Mutating a helical minibinder against a Pseudoalteromonas zinc-finger protein

A tryptophan on a beta strand is the most distinctive residue of this site, which also takes in loops and several helices. The target was a transcription factor zinc-finger domain-containing protein from Pseudoalteromonas, possibly just one domain of it. All structures and binding effects here were computed, so they are plausible estimates and not measurements.

Target sequence: MRCVCKECDFQVWKGYGEIGFGCKCGYSWLPEKYYAALDGKGTFTFSAFSTHLNTTIGTASKHGCPQCSNTLVDKNLDEITLTHCENCKGVLFNLTQSRVFFQFYKLPNYDNRALHMLSDLPFIALLFS

Starting binder, 63 residues: SLKKELMEIVEDQFWAKMRREMEEREAKLASGEISEEEALEMGFIDFEAYLIFQEIKQKVLSQ

Structure prediction before any mutation:
């Protein structure tokens, strides 16, 4: 799956729900199944988010959908900004937009387990010296 | 710079680790060792690790 930057590919997990990760450029692709699985976490409700997303009028993005190639739509949902595919229902975030999304909905913070994973990388500590 | 060269090495190691964990998770899901809910939670943890890594990368590359 080609990233919207057209310089790299998304790391896509195809096992369950075709979960899209980001790429070296910092974009993230979240399929509908991914954010539907967030239902009930923090203050996030899938039905409320999906309704808000689908009823918000946005502006045509310069990007095509990485999954179906349809033109994406840039949208503002209160404090959240994102880019939406109205055909396949996936959402595109840059790094800042991803953080705002998780903060706004008070989604679970996996920092401890994520930091533990990162601490196992050779040489990562040298980046801070 | 030395930090930027080191960042490229660390980034390659990050993605190699992420690919190995994704492959292992898919195998465990297919064999029934883990549930779909467990696989999703591991995916959320991986996504958080990705976001933290990108934030580190932005900080290092902005120096």
């Amino acid at each position: 799956m080609r990233c919207v930057c057209k310089e790299c590919d998304f790391q896509v997990w195809k096992g369950y729900g075709e979960i899209g990760f980001g790429c070296k450029c910092g974009y993230s692709w979240l399929p509908e199944k991914y954010y539907a699985a967030l239902d009930g976490k923090g203050t996030f409700t899938f039905s409320a988010f999906s309704t808000h997303l689908n009823t918000t009028i946005g502006t045509a993005s310069k990007h095509g959908c990485p999954q179906c190639s349809n033109t994406l739509v840039d949208k503002n949902l209160d404090e959240i900004t994102l880019t939406h595919c109205e055909n396949c229902k996936g959402v595109l975030f840059n790094l800042t937009q991803s953080r705002v999304f998780f903060q706004f909905y008070k989604l679970p913070n996996y920092d401890n387990r994520a930091l533990h994973m990162l601490s196992d990388l050779p040489f990562i500590a040298l980046l801070f010296s | 710079s030395l930090k930027k060269e080191l960042m490229e090495i660390v980034e390659d190691q990050f993605w190699a680790k992420m690919r190995r964990e994704m492959e292992e998770r898919e195998a465990k899901l297919a064999s029934g060792e883990i549930s779909e809910e467990e696989a999703l939670e591991m995916g959320f943890i991986d996504f958080e690790a990705y976001l933290i890594f990108q934030e580190i990368k932005q900080k290092v590359l902005s120096q």

The binder met the target with two helices. Each variant was built on the current lead and compared with it.

F44I+F47H changed two aromatics on helix 2. Binder F44 had touched target Y34, A37, L38, K41 and Y110, and F47 had touched target S28, L30 and F102. The modelled interface improved, and this became the current lead. I44 kept only target Y110, while H47 lay against target W13 and F102. Smaller side chains may have let the helix settle better, though neither mutation was tested alone.

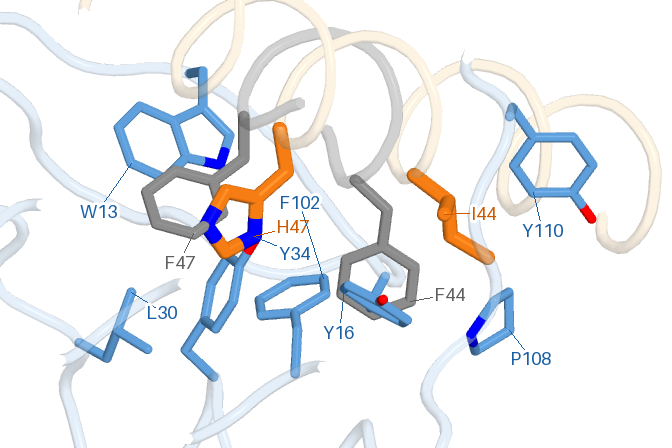
F44I+F47H, with old side chains gray, new ones orange and target residues, including W13, F102 and Y110, blue. Throughout, dashed lines are the polar contacts of just the one model drawn; a bond that most other predictions lack is treated as absent in the text.

F14V+L51E+E55P involved both helices. F14 had rested on target L118 and L121, L51 on target L95, S98 and R99, and E55 had touched target L95 and paired with R99. The variant ranked far lower, and the binder could not be placed reliably. Proline probably disrupted helix 2, and the other mutations removed hydrophobic surface.

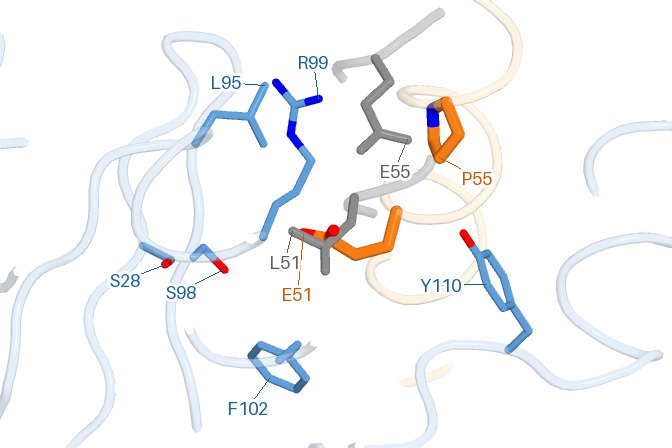
L51E+E55P near target L95, S98 and R99.

In L6M+Y50L, the old leucine had contacted target L126 and L127. The tyrosine had lain against target W13, G22 and G26, hydrogen bonding to the backbone of C23 and Y27. This was a much poorer predicted binder. M6 still found target F123 and L126, but L50 reached only target F21. Losing the tyrosine was the likelier cause, since leucine has neither its reach nor its hydroxyl.

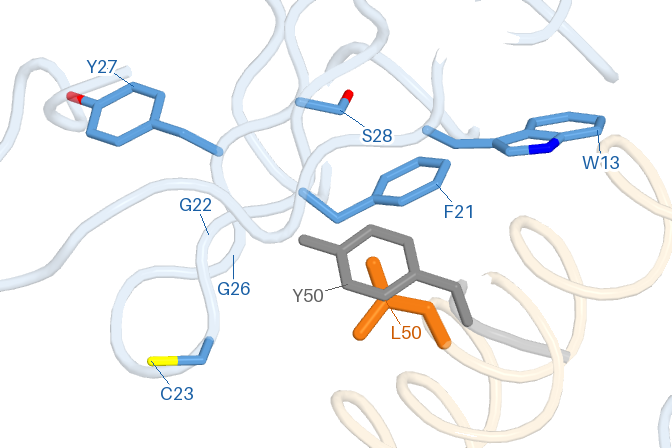
Y50L with target F21, G22, C23, G26 and Y27.

F14M+L40F+D46A replaced F14, beside target L118 and L121, L40, beside target Y16, and D46, which only grazed target K14 and M117. Together they were predicted to be neutral and were not kept. F40 spread across target Y16, Y34, A37, L38 and K41, M14 lost target L118, and A46 hardly reached target F21. Gains and losses may have cancelled.

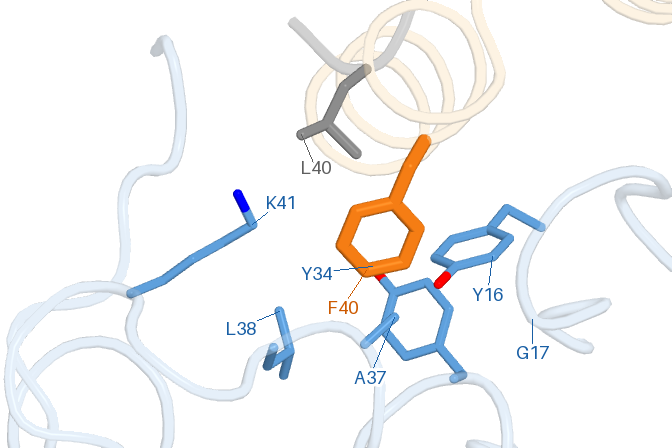
L40F among target Y16, Y34, A37, L38 and K41.

L40I alone altered that same neighbour of target Y16. It underperformed in silico. I40 added target A37, but binder E41, I44 and I45 all lost target Y110. Isoleucine branches close to the backbone, which may have shifted how helix 2 sat.

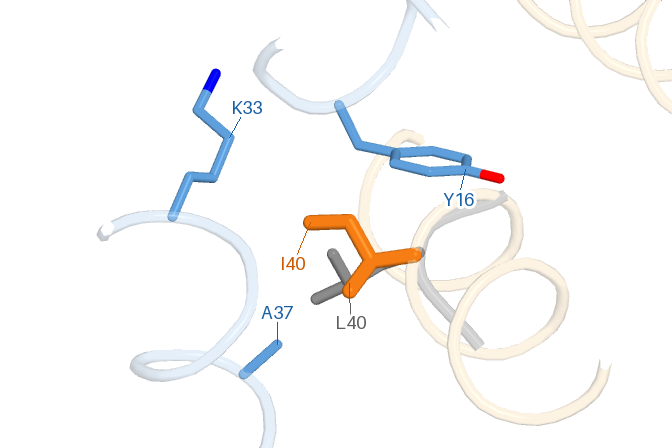
L40I near target Y16 and A37, with the old binder overlaid on the new pose.

K17R+I52V changed a lysine lying along target M117 and L121 and an isoleucine touching target L115 and L118. The modelled interface deteriorated sharply. R17 gained a salt bridge to target D120 and a hydrogen bond to the M117 backbone, while V52 lost target L115. The new polar contacts may have been poor compensation for thinner hydrophobic packing.

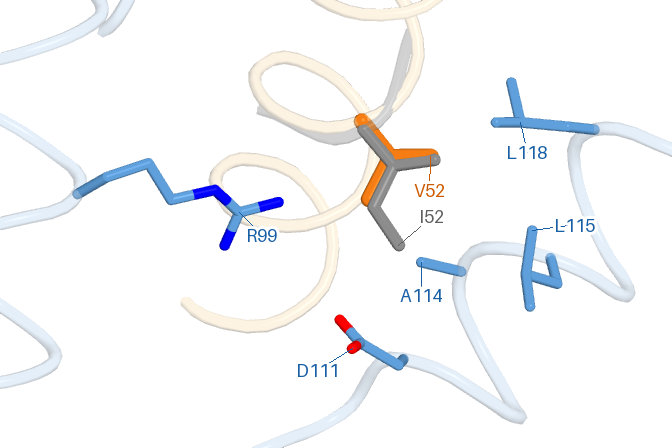
I52V beside target L115 and L118.

E11F+Q58N replaced residues touching target K24 and L95, respectively. The pair ranked lower. F11 contacted target C23 as well as K24, and the shorter N58 nearly lost target L95. Removing a negative charge beside a lysine could have contributed.

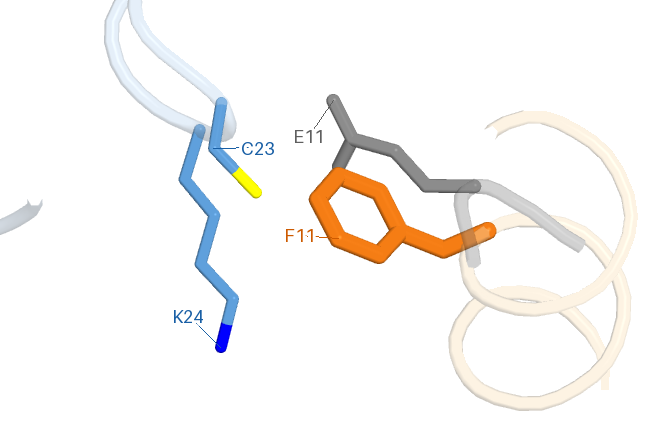
E11F beside target C23 and K24.

I56M exchanged the helix 2 residue resting against target F128. The ranking was essentially unchanged, and the current lead stayed. Methionine reached target I124 too, suggesting that this hydrophobic patch accommodated either side chain.

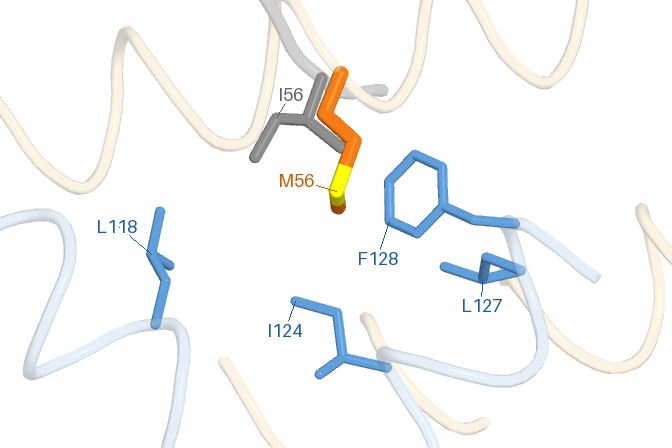
I56M with target I124, L127 and F128.

E11F+R19Q combined the mutation beside target K24 with replacement of an arginine hydrogen bonded to target Q11. It was predicted to be strongly deleterious. F11 stayed against target K24, and Q19 touched target Q11 without the hydrogen bond. Salt bridges from binder E41 and E48 to target R113 and R99 also disappeared, so the disturbance seemed to extend to helix 2.

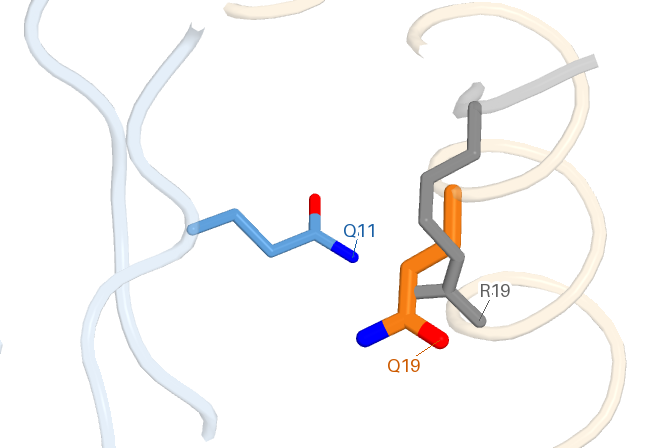
R19Q next to target Q11.

K3R+R19D+L40I changed K3, which skimmed target L127, along with the partners of target Q11 and Y16. This variant fell far below the current lead in silico. R3 remained peripheral, D19 scarcely met target Q11, and I40 moved to target I19 and A37. L40I had already been unfavorable alone, and losing the arginine's hydrogen bond plausibly added to the cost.

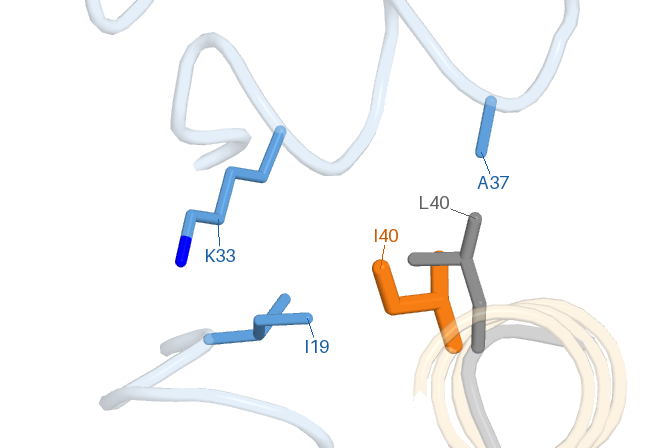
L40I near target I19, K33 and A37, with the old binder overlaid on the new pose.

L6I+I45L swapped isomers at L6, against target L126 and L127, and I45, against target Y110, R113 and A114. The result was a far poorer predicted binder. I6 kept its partners, but L45 retained only target R113, and binder E41 lost its salt bridge to that arginine. This pointed tentatively to side-chain shape at position 45.

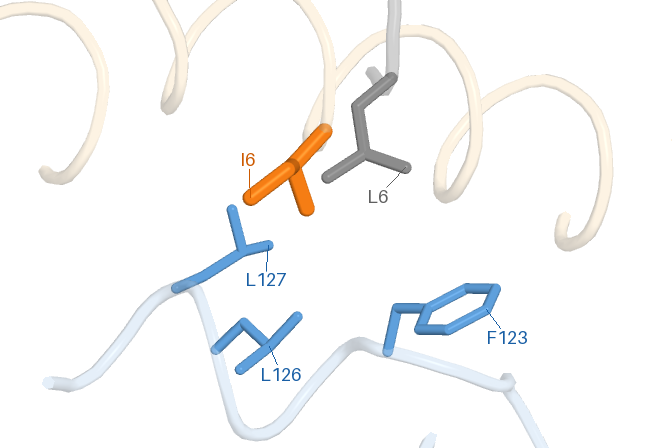
L6I with target F123, L126 and L127.

L51E, now alone, put a charge where leucine had met target L95, S98 and R99. It ranked much lower. E51 still touched target L95 and hydrogen bonded to S98, but formed no salt bridge with R99. Partly burying a carboxylate probably cost more than that hydrogen bond returned.

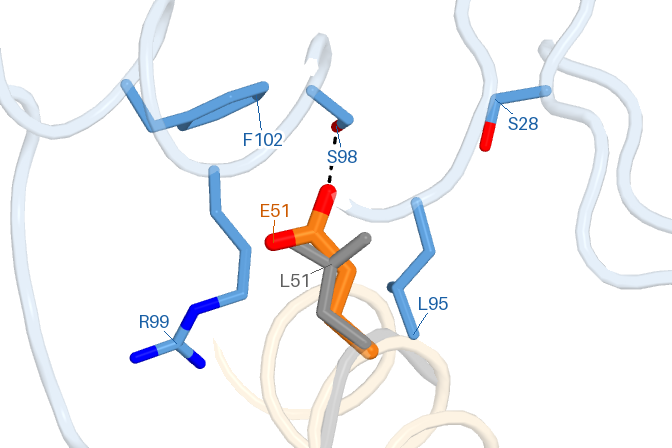
L51E facing target L95, S98 and R99.

E48N removed a charge from helix 2. The glutamate had paired with target R99 and touched N109 and A114, while also lying near target D111. The mutation was predicted to be beneficial and joined the current lead. N48 hydrogen bonded to target R99, D111 and the N109 backbone. A neutral amide can both donate and accept hydrogen bonds, so it likely suited these mixed charges while relieving repulsion from the aspartate.

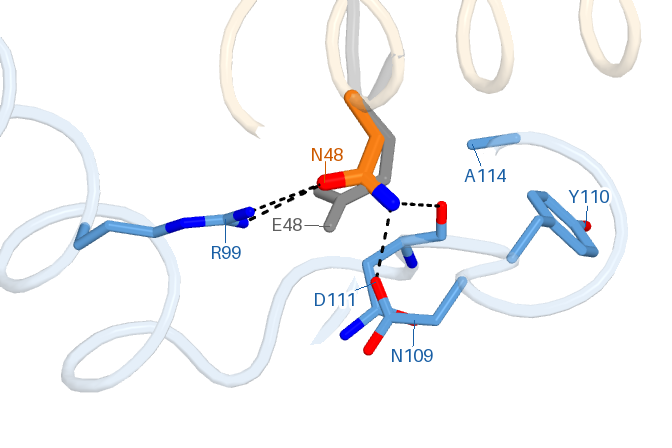
E48N among target R99, N109 and D111.

K17I+M22D+R25T ran along helix 1, where K17 had contacted target M117 and L121, M22 target W13 and K14, and R25 had hydrogen bonded to the target K14 backbone. The modelled interface deteriorated. I17 touched target D120 and L121, and D22 took over the backbone bond, but T25 had no stable partner. Binder V10 also lost target F123 and I124, hinting that the helix had shifted.

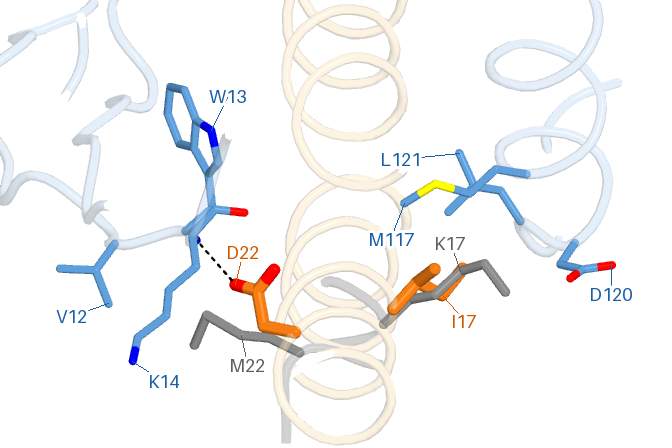
K17I+M22D with target W13, K14, D120 and L121.

K17Y+R25N again replaced the lysine by target M117 and L121 and the arginine bonded to target K14. It underperformed the current lead in silico. Y17 preserved the lysine's contacts, whereas N25 made no lasting ones. Losing the arginine's reach may have mattered, although binder E26 picked up a bond to the same target backbone.

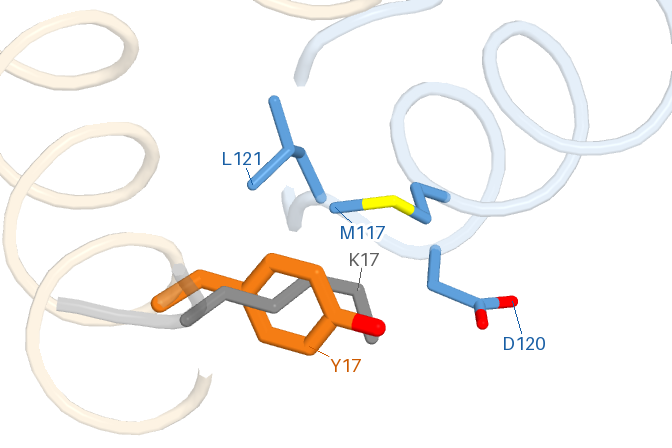
K17Y beside target M117, D120 and L121.

K17Y+R25N+G43A repeated that pair and added a methyl at G43, which had only brushed target K14, G15 and Y16. This variant ranked higher, and all three mutations were kept. Y17 held the same partners, while A43 and N25 both met target W13. Since the pair alone had ranked lower, G43A made the difference in this background. Its methyl probably filled space beside the tryptophan, and alanine also favors a helix more than glycine does.

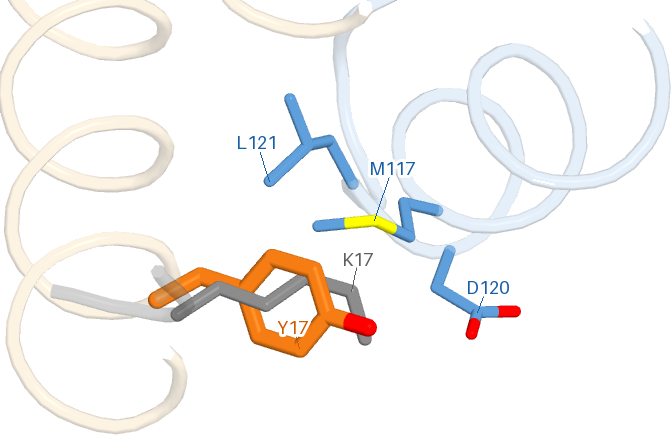
K17Y with target M117, D120 and L121 nearby.

The best design overall was therefore K17Y+R25N+G43A+F44I+F47H+E48N. It ranked far above the start, with a confidently predicted interface.

Final binder: SLKKELMEIVEDQFWAYMRREMEENEAKLASGEISEEEALEMAIIDHNAYLIFQEIKQKVLSQ

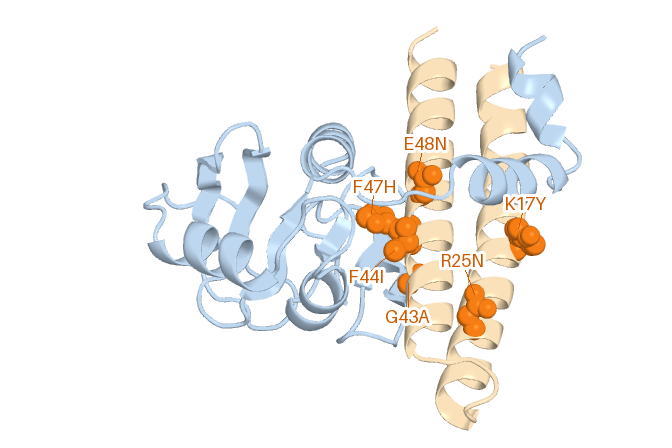
The final complex, with the target pale blue, the binder pale orange and side chains that differ from the start as orange spheres.

For this target, the predictions favored a hydrophobic face with carefully placed polar groups. Binder L6, M7, V10, F14, I52, F53 and I56 covered the target's greasy stretch from L115 to F128. On helix 2, they favored alanine at 43 against target W13, isoleucines at 44 and 45 around target Y110, histidine at 47 by target S28 and F102, and leucine at 51 against target L95. The preferred polar groups were a neutral amide at 48 between target R99 and D111, a tyrosine at 50 reaching the target backbone from G22 to Y27, and probably arginine at 19 for target Q11.

The predictions disfavored an acid at binder position 48 or 51, isoleucine at 40 and, less cleanly, proline within helix 2, phenylalanine at 11 and smaller side chains at 50 or 52. Evidence was firmest at 40, 43, 48 and 51, where single mutations could be separated. Extra contacts alone, as with methionine at 56, were not enough to make a better predicted binder.